Researcher: The target is a bacterial PaaI family thioesterase.

Target sequence: MENPSLPDLENWNPGADPLMQTMGFVRLLATDPEEGRACVEFEAKRHQCHSGNVIQGGFVTGWIDNAMATAVLLKTDFERVVMSLEIKVSFYRATNPGRVVAEGWVERIGKRTAFTAGLLRTPEGEILARATSTIMLGSAGK

Starting minibinder sequence: SVLRFLSDPLNQQFLQFAVQELRRHGDEEKAARIAVRLMAHFGDEAESQREIILEALRRYRASQ

Folding the sequences together gives this model.
Amino acid sequence: MENPSLPDLENWNPGADPLMQTMGFVRLLATDPEEGRACVEFEAKRHQCHSGNVIQGGFVTGWIDNAMATAVLLKTDFERVVMSLEIKVSFYRATNPGRVVAEGWVERIGKRTAFTAGLLRTPEGEILARATSTIMLGSAGK
Amino acid sequence: SVLRFLSDPLNQQFLQFAVQELRRHGDEEKAARIAVRLMAHFGDEAESQREIILEALRRYRASQ
Repeated sequence: MENPSLPDLENWNPGADPLMQTMGFVRLLATDPEEGRACVEFEAKRHQCHSGNVIQGGFVTGWIDNAMATAVLLKTDFERVVMSLEIKVSFYRATNPGRVVAEGWVERIGKRTAFTAGLLRTPEGEILARATSTIMLGSAGK
Repeated sequence: SVLRFLSDPLNQQFLQFAVQELRRHGDEEKAARIAVRLMAHFGDEAESQREIILEALRRYRASQ
């Protein structure tokens, strides 16, 4: 008879969205609704590596995308539906397992479209990748 | 309860954000709605926590 093992307390997040568990969400480091900025900490895990100790670029993209989308949601008080239309990522350095910080911010926002930028960095400030995104804004609840 | 909610460090961050929104908007109900939506963006069960967040915001305001 197998009993469910207790979750790792460092990474335990009861009731958390399975997607955020997969992405390794840890905590919010900063939220700025007035400027439209977010800093989100993730744990990059070894099983996300494609070879050796290098994280697959899709996870890097997903982390920065989360931060950029969060920035728009904060800026709009979560009153708009956000849908990414385009994400461009430039990978500067290999990302290794460990803590990473995704930053996202609104550069321009109009009635139907937001333009964002973002980056992934180490906690010490080394920039690993940069991104931009074009985000369509829809009406919430209609 | 509020005390059980705050025993989780992640929930402490969401309440801190809710307080930030209360200061920004001056409206407990609006601040709680925005905070619940942020929680939902990063986790499950966020709507079930709305009343707990409201109670926490009321206690915060009373202590100021």

Modeller: Every structure and outcome here is a computed prediction, presumably reasonable but not measured.

Researcher: Could swapping binder Glu21 to Lys, in helix 1, give a tighter hold?

Modeller: No, the predicted hold is far looser. Glu21 sits near the target's Asp77, so a positive charge looks attractive, yet the variant finds no reliable pose. The contacts don't explain this.

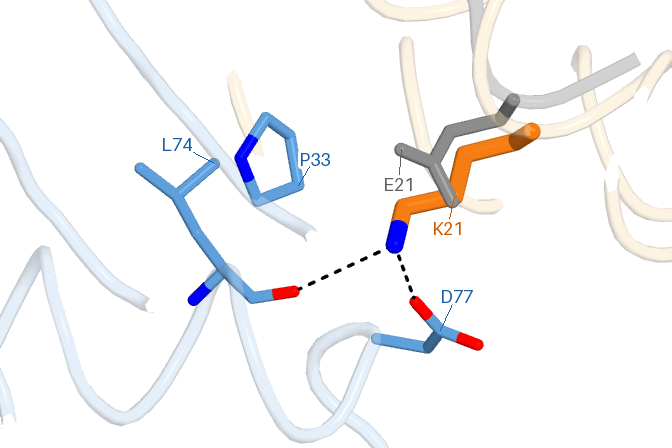
Glu21 to Lys near target Pro33, Leu74 and Asp77, with the old side chain gray, the new orange and target residues blue. Only one of the repeated predictions is pictured each time, with dashes for its possible hydrogen bonds; only those that persist from model to model count as bonds in the text.

Researcher: True or false: Glu21 to Leu with Phe42 to Trp boosts affinity.

Modeller: False; predicted affinity drops sharply, and the pose becomes uncertain. Phe42, in helix 2, fills a largely hydrophobic pocket including target Met20, Phe25, Leu28 and Val40. Tryptophan may be too bulky, though either swap could be responsible.

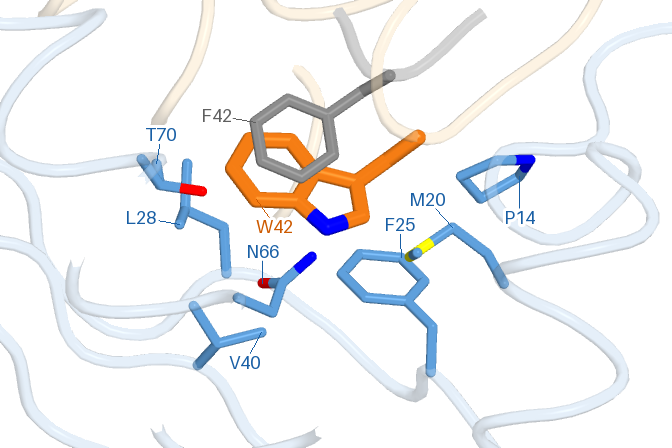
Phe42 to Trp among target Met20, Phe25, Leu28 and Val40.

Researcher: With only His25 to Asn and His41 to Thr, would binding remain the same?

Modeller: No, it is expected to decrease greatly, with no dependable pose. His25 only grazes target Asp77, but His41, in helix 2, hydrogen-bonds to target Thr70 and rests against Leu73 and Phe78. Threonine may lack that reach, although its effect isn't isolated.

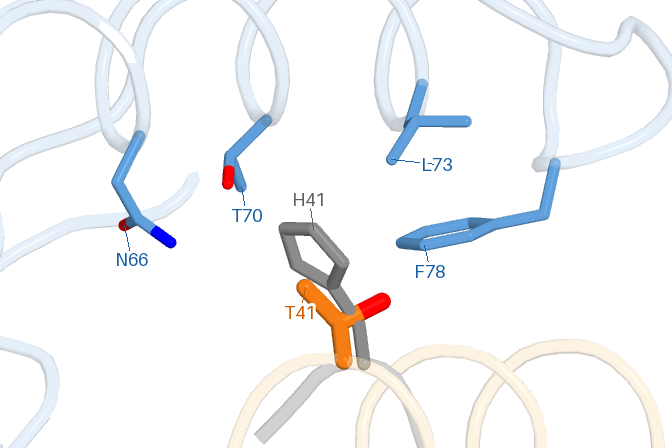
His41 to Thr beside target Thr70, Leu73 and Phe78.

Researcher: Describe the change in affinity from Glu45 to Asp.

Modeller: Predicted affinity rises, and this becomes the working design. The swap shortens an acidic side chain in a binder loop. Neither version steadily touches the target, so contacts leave the gain unexplained.

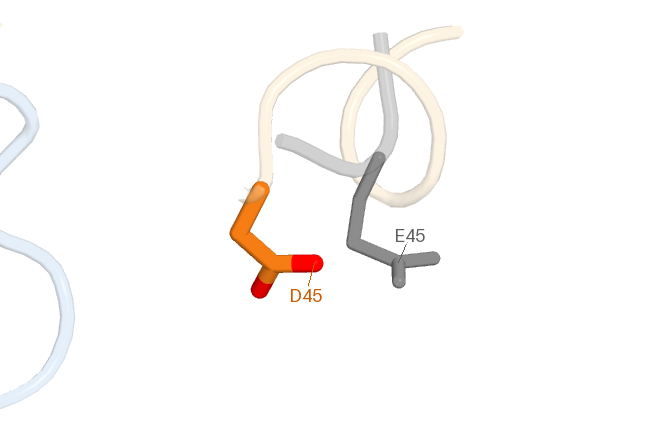
Glu45 to Asp, with no target residue close enough to draw.

Researcher: Is Phe14 to Asp with Phe42 to Asp worth synthesizing for tighter binding?

Modeller: No, it is predicted to bind far worse, with no clear placement. Both rings, from helices 1 and 2, lean on target Leu28. Replacing them with carboxylates probably sacrifices hydrophobic packing and makes that face costly to bury.

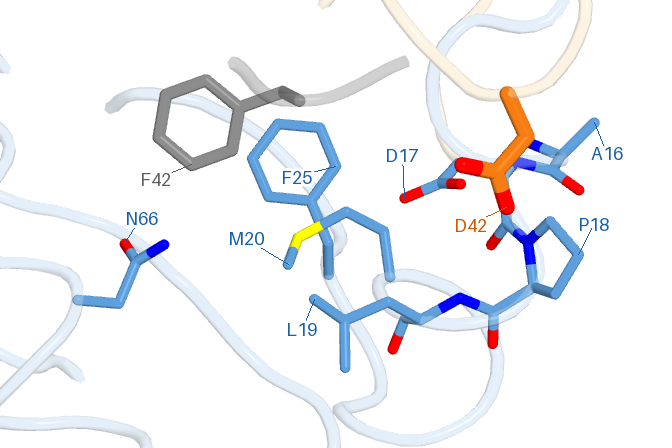
Phe42 to Asp, laid onto the earlier pose, near target Asp17, Met20 and Phe25.

Researcher: Could Glu21 to Gln tighten the hold?

Modeller: No, the modelled hold stays similar, so Glu21 remains. Neutral glutamine removes the like-charge pairing and just brushes target Pro33 and Asp77, suggesting that the repulsion costs little.

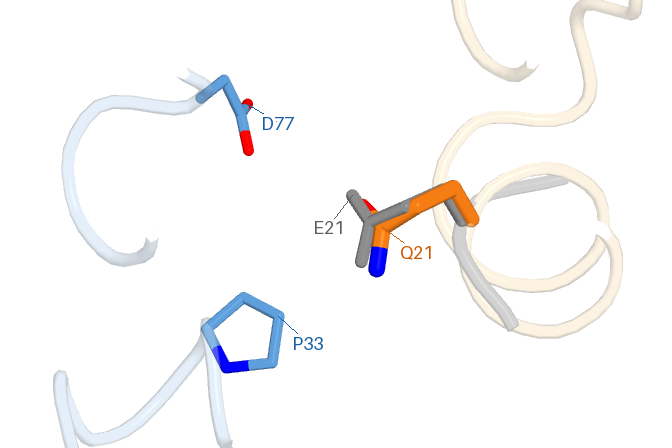
Glu21 to Gln beside target Pro33 and Asp77.

Researcher: True or false: Asn11 to Asp with Leu38 to Phe raises affinity.

Modeller: False; computed affinity goes down. In helix 2, Phe38 keeps leucine's contacts with target Leu28 and Phe78 and adds Thr31 and Leu74. In helix 1, position 11 goes from skimming target Trp12 to pressing against Leu9. A charge against leucine may outweigh the extra packing, but this round can't separate the swaps.

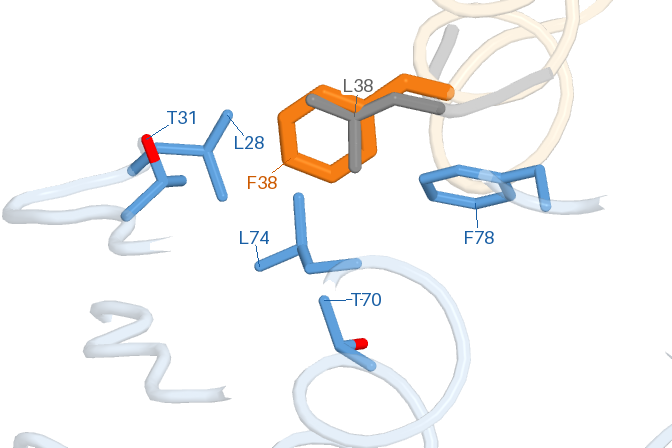
Leu38 to Phe among target Leu28, Thr31, Leu74 and Phe78.

Researcher: If Phe5 to Trp and Arg37 to Tyr were the only differences, would binding stay the same?

Modeller: No, predicted binding falls steeply, leaving the pose unresolved. Phe5, in the binder's strand, has no steady contact here. Arg37, in helix 2, lies against target Phe78 and hydrogen-bonds to its backbone. Tyrosine may miss that bond, though tryptophan could also contribute.

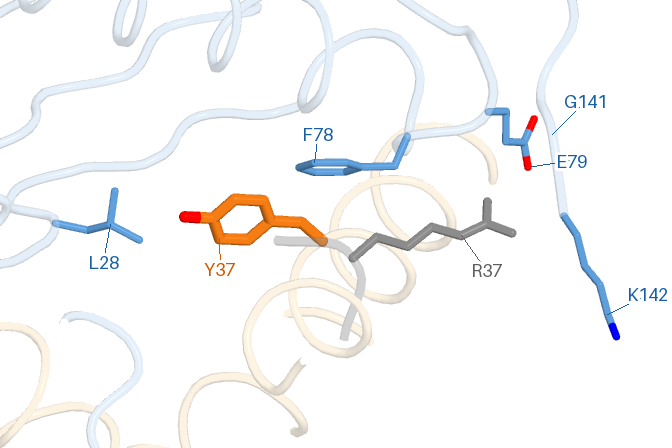
Arg37 to Tyr, laid onto the earlier pose, near target Phe78 and Glu79.

Researcher: How does affinity change with Phe42 to Val?

Modeller: Predicted affinity falls heavily. Valine still touches target Phe25 but loses Met20, Leu28, Val40, Asn66 and Thr70. Being hydrophobic apparently isn't enough: the side chain must also reach into the pocket.

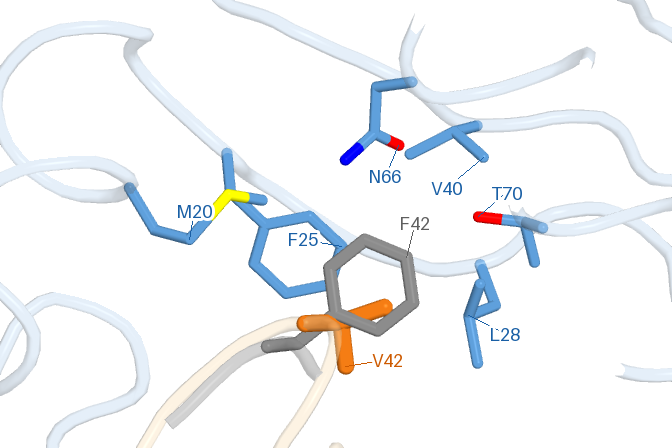
Phe42 to Val among target Met20, Phe25, Leu28 and Val40.

Researcher: Is Leu3 to His with Pro9 to Asn worth making for tighter binding?

Modeller: Yes, likely; predicted binding improves greatly, and both enter the working design. The pose shifts, and the binder's strand engages: His3 and Phe5 form backbone hydrogen bonds with target Thr31 and Leu29, respectively, while Phe42 loses some pocket contacts. Loop position 9 has no steady contact before or after. Removing rigid proline might free the strand to pair, but neither swap is tested alone.

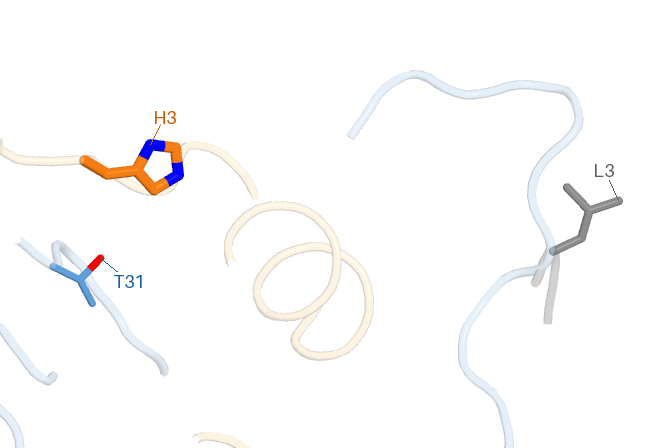
Leu3 to His beside target Thr31, with the old binder laid onto the new pose.

Researcher: Could Leu38 to Phe with Asp44 to Met strengthen the hold?

Modeller: No, the predicted hold is similar, and neither is kept. Phe38 reaches beyond target Phe78 to Leu28, Thr31, Thr70 and Leu74. Loop residue 44 trades a like-charge neighbour, target Asp17, for packing against Trp12 and Pro14. Lost contacts with target Leu9 and Glu10 may offset these additions.

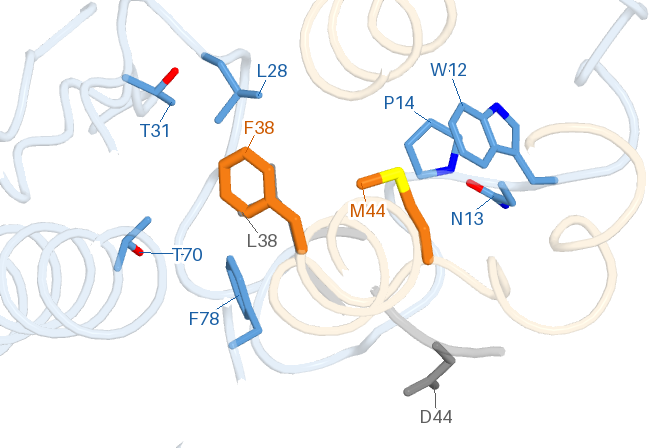
Leu38 to Phe and Asp44 to Met near target Trp12, Pro14, Leu28 and Phe78.

Researcher: True or false: His3 to Leu with Leu38 to Phe boosts affinity.

Modeller: True, predicted affinity goes up, and both carry forward. Restored Leu3 keeps the backbone bond to target Thr31, so that bond doesn't require histidine. Phe38 again spans the target patch around Leu28, Leu74 and Phe78. Fuller packing may help, but its mixed results suggest dependence on the accompanying swaps.

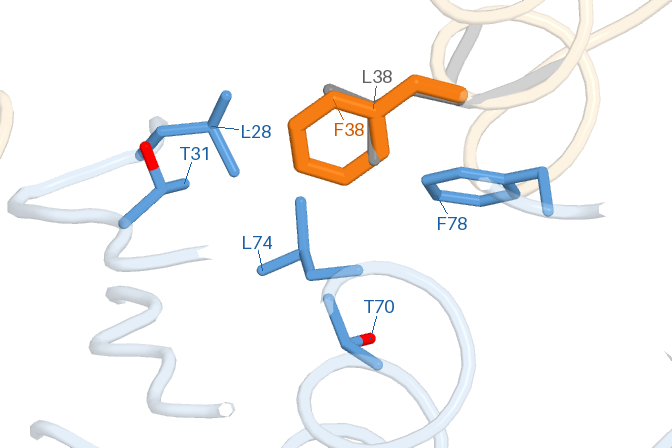
Leu38 to Phe among target Leu28, Thr31, Thr70, Leu74 and Phe78.

Researcher: With Asn11 to Ala alone, would binding remain the same?

Modeller: No, it is expected to decrease. In this pose, Asn11 hydrogen-bonds to the backbone of target Leu9. Alanine's methyl group cannot, and settles against target Trp12 and Pro14 instead, while binder Phe14 leaves target Leu28. The lost bond plausibly helps position helix 1.

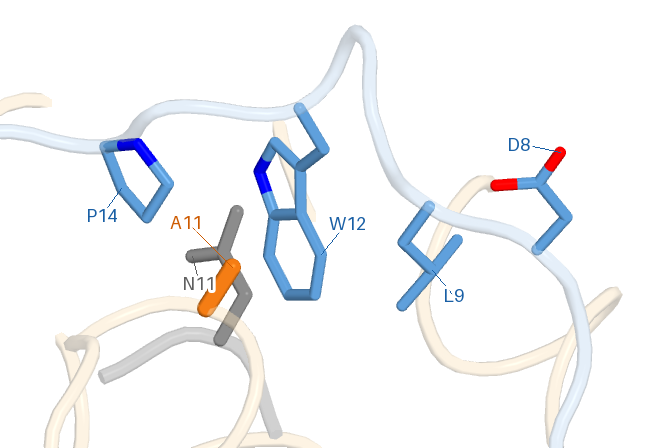
Asn11 to Ala near target Leu9, Trp12 and Pro14.

Researcher: Describe the effect of Phe5 to Ile with Phe17 to Ile.

Modeller: Predicted affinity plunges, and the pose changes. Phe5 lies along target Leu28 through Thr31, whereas Ile5 meets Leu9 and Trp12, without the backbone bond to Leu29. Binder position 17, in helix 1, moves from target Leu74 to Phe78. One or both rings probably support the strand-paired arrangement.

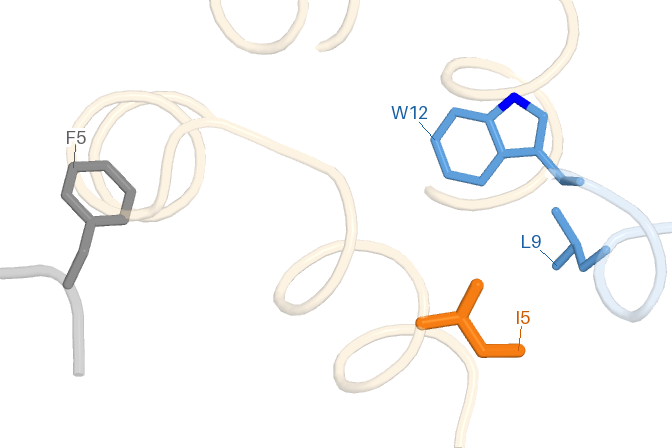
Phe5 to Ile near target Leu9 and Trp12, with the old binder laid onto the new pose.

Researcher: Is Gln20 to Phe worth synthesizing for a tighter binder?

Modeller: No, modelled binding is far worse, and no trustworthy pose emerges. Gln20, in helix 1, has no steady target contact to lose, so the cause is unclear.

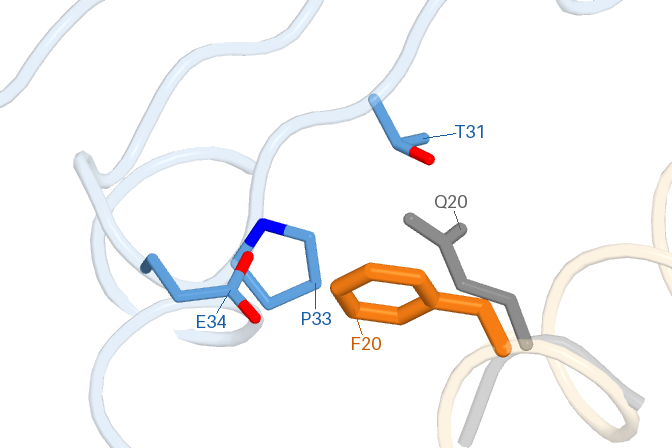
Gln20 to Phe, laid onto the earlier pose, near target Thr31, Pro33 and Glu34.

Researcher: Could Gln12 to Glu with Ile34 to Val give a firmer hold?

Modeller: No, the computed hold stays similar, so neither is adopted. In helix 2, the smaller valine still meets target Asp77 and Phe78. In helix 1, Glu12 sits more firmly against target Leu6, but binder Asn11 loses its bond to target Leu9, perhaps an even trade.

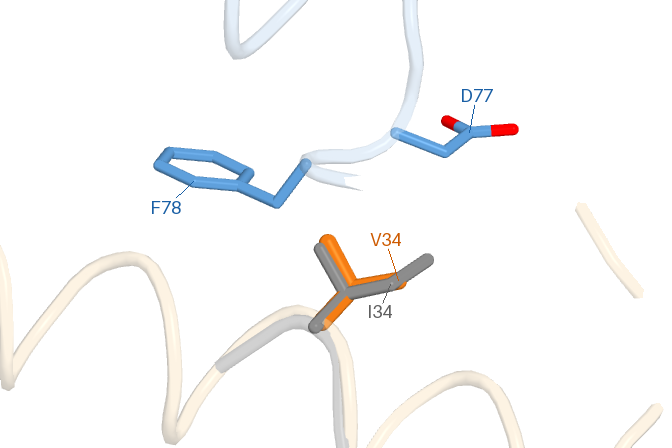
Ile34 to Val beside target Asp77 and Phe78.

Researcher: True or false: Arg4 to Glu with Ile52 to Val increases affinity.

Modeller: False; predicted affinity stays level, and the working design stands. Strand position 4 hardly meets target Leu29 and Ala30 with either charge, which may explain its tolerance. In helix 3, position 52 simply exchanges target Glu10 for Leu9.

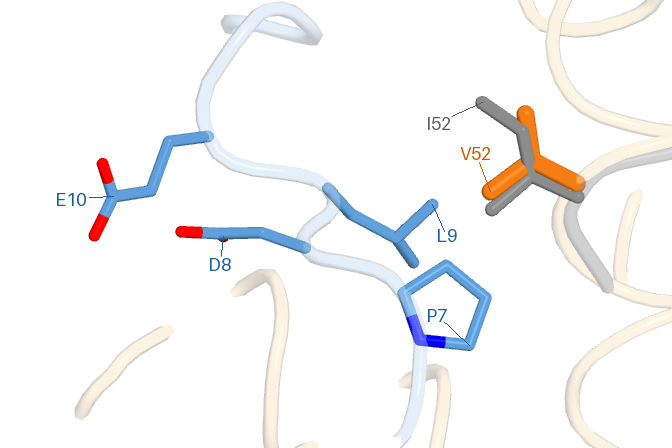
Ile52 to Val near target Leu9 and Glu10.

Researcher: With just Ser1 to Lys and Leu15 to Trp, would binding remain the same?

Modeller: Yes, about the same in the prediction, so neither is kept. Position 1 stays peripheral. In helix 1, Leu15 touches target Leu6 and Leu9; tryptophan covers Pro4 through Pro7 and hydrogen-bonds to Ser5's backbone. Losses elsewhere, including binder Phe38's contact with target Thr70, may cancel any benefit.

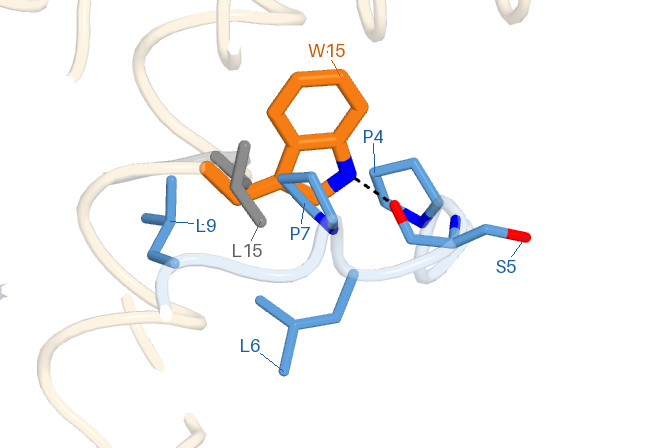
Leu15 to Trp beside target Pro4, Ser5, Leu6, Pro7 and Leu9.

Researcher: Which design comes out best overall?

Modeller: The one carrying Pro9 to Asn, Leu38 to Phe and Glu45 to Asp. It is predicted to bind far better than the start, with a confidently modelled interface.

Final sequence: SVLRFLSDNLNQQFLQFAVQELRRHGDEEKAARIAVRFMAHFGDDAESQREIILEALRRYRASQ

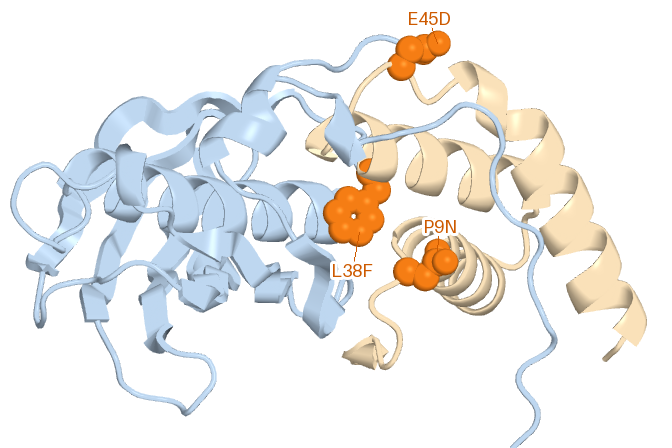
The final complex, with the target pale blue, the binder pale orange and side chains that differ from the start as orange spheres.

Researcher: What does this target want from a binder?

Modeller: The predictions favor an aromatic face over the target's Phe25, Leu28, Leu74 and Phe78. Binder Phe42 has the clearest support; the evidence for Phe5, Phe14, Phe17 and Phe38 comes from paired swaps. They also favor backbone pairing from binder positions 3 and 5 to target Thr31 and Leu29, and polar side chains placed to hydrogen-bond: Asn11 to target Leu9 and, less certainly, Arg37 and His41 to target Phe78 and Thr70. In the binder's loops, they favor Asp45 and possibly Asn9, despite their lack of steady contacts.

They argue against shrinking Phe42, putting aspartates on the aromatic face, or introducing Ala11, Phe20 or Lys21. Extra contacts along the target's N-terminal loop bring no reliable predicted gain, so preserving the hydrophobic packing and its surrounding hydrogen bonds comes first.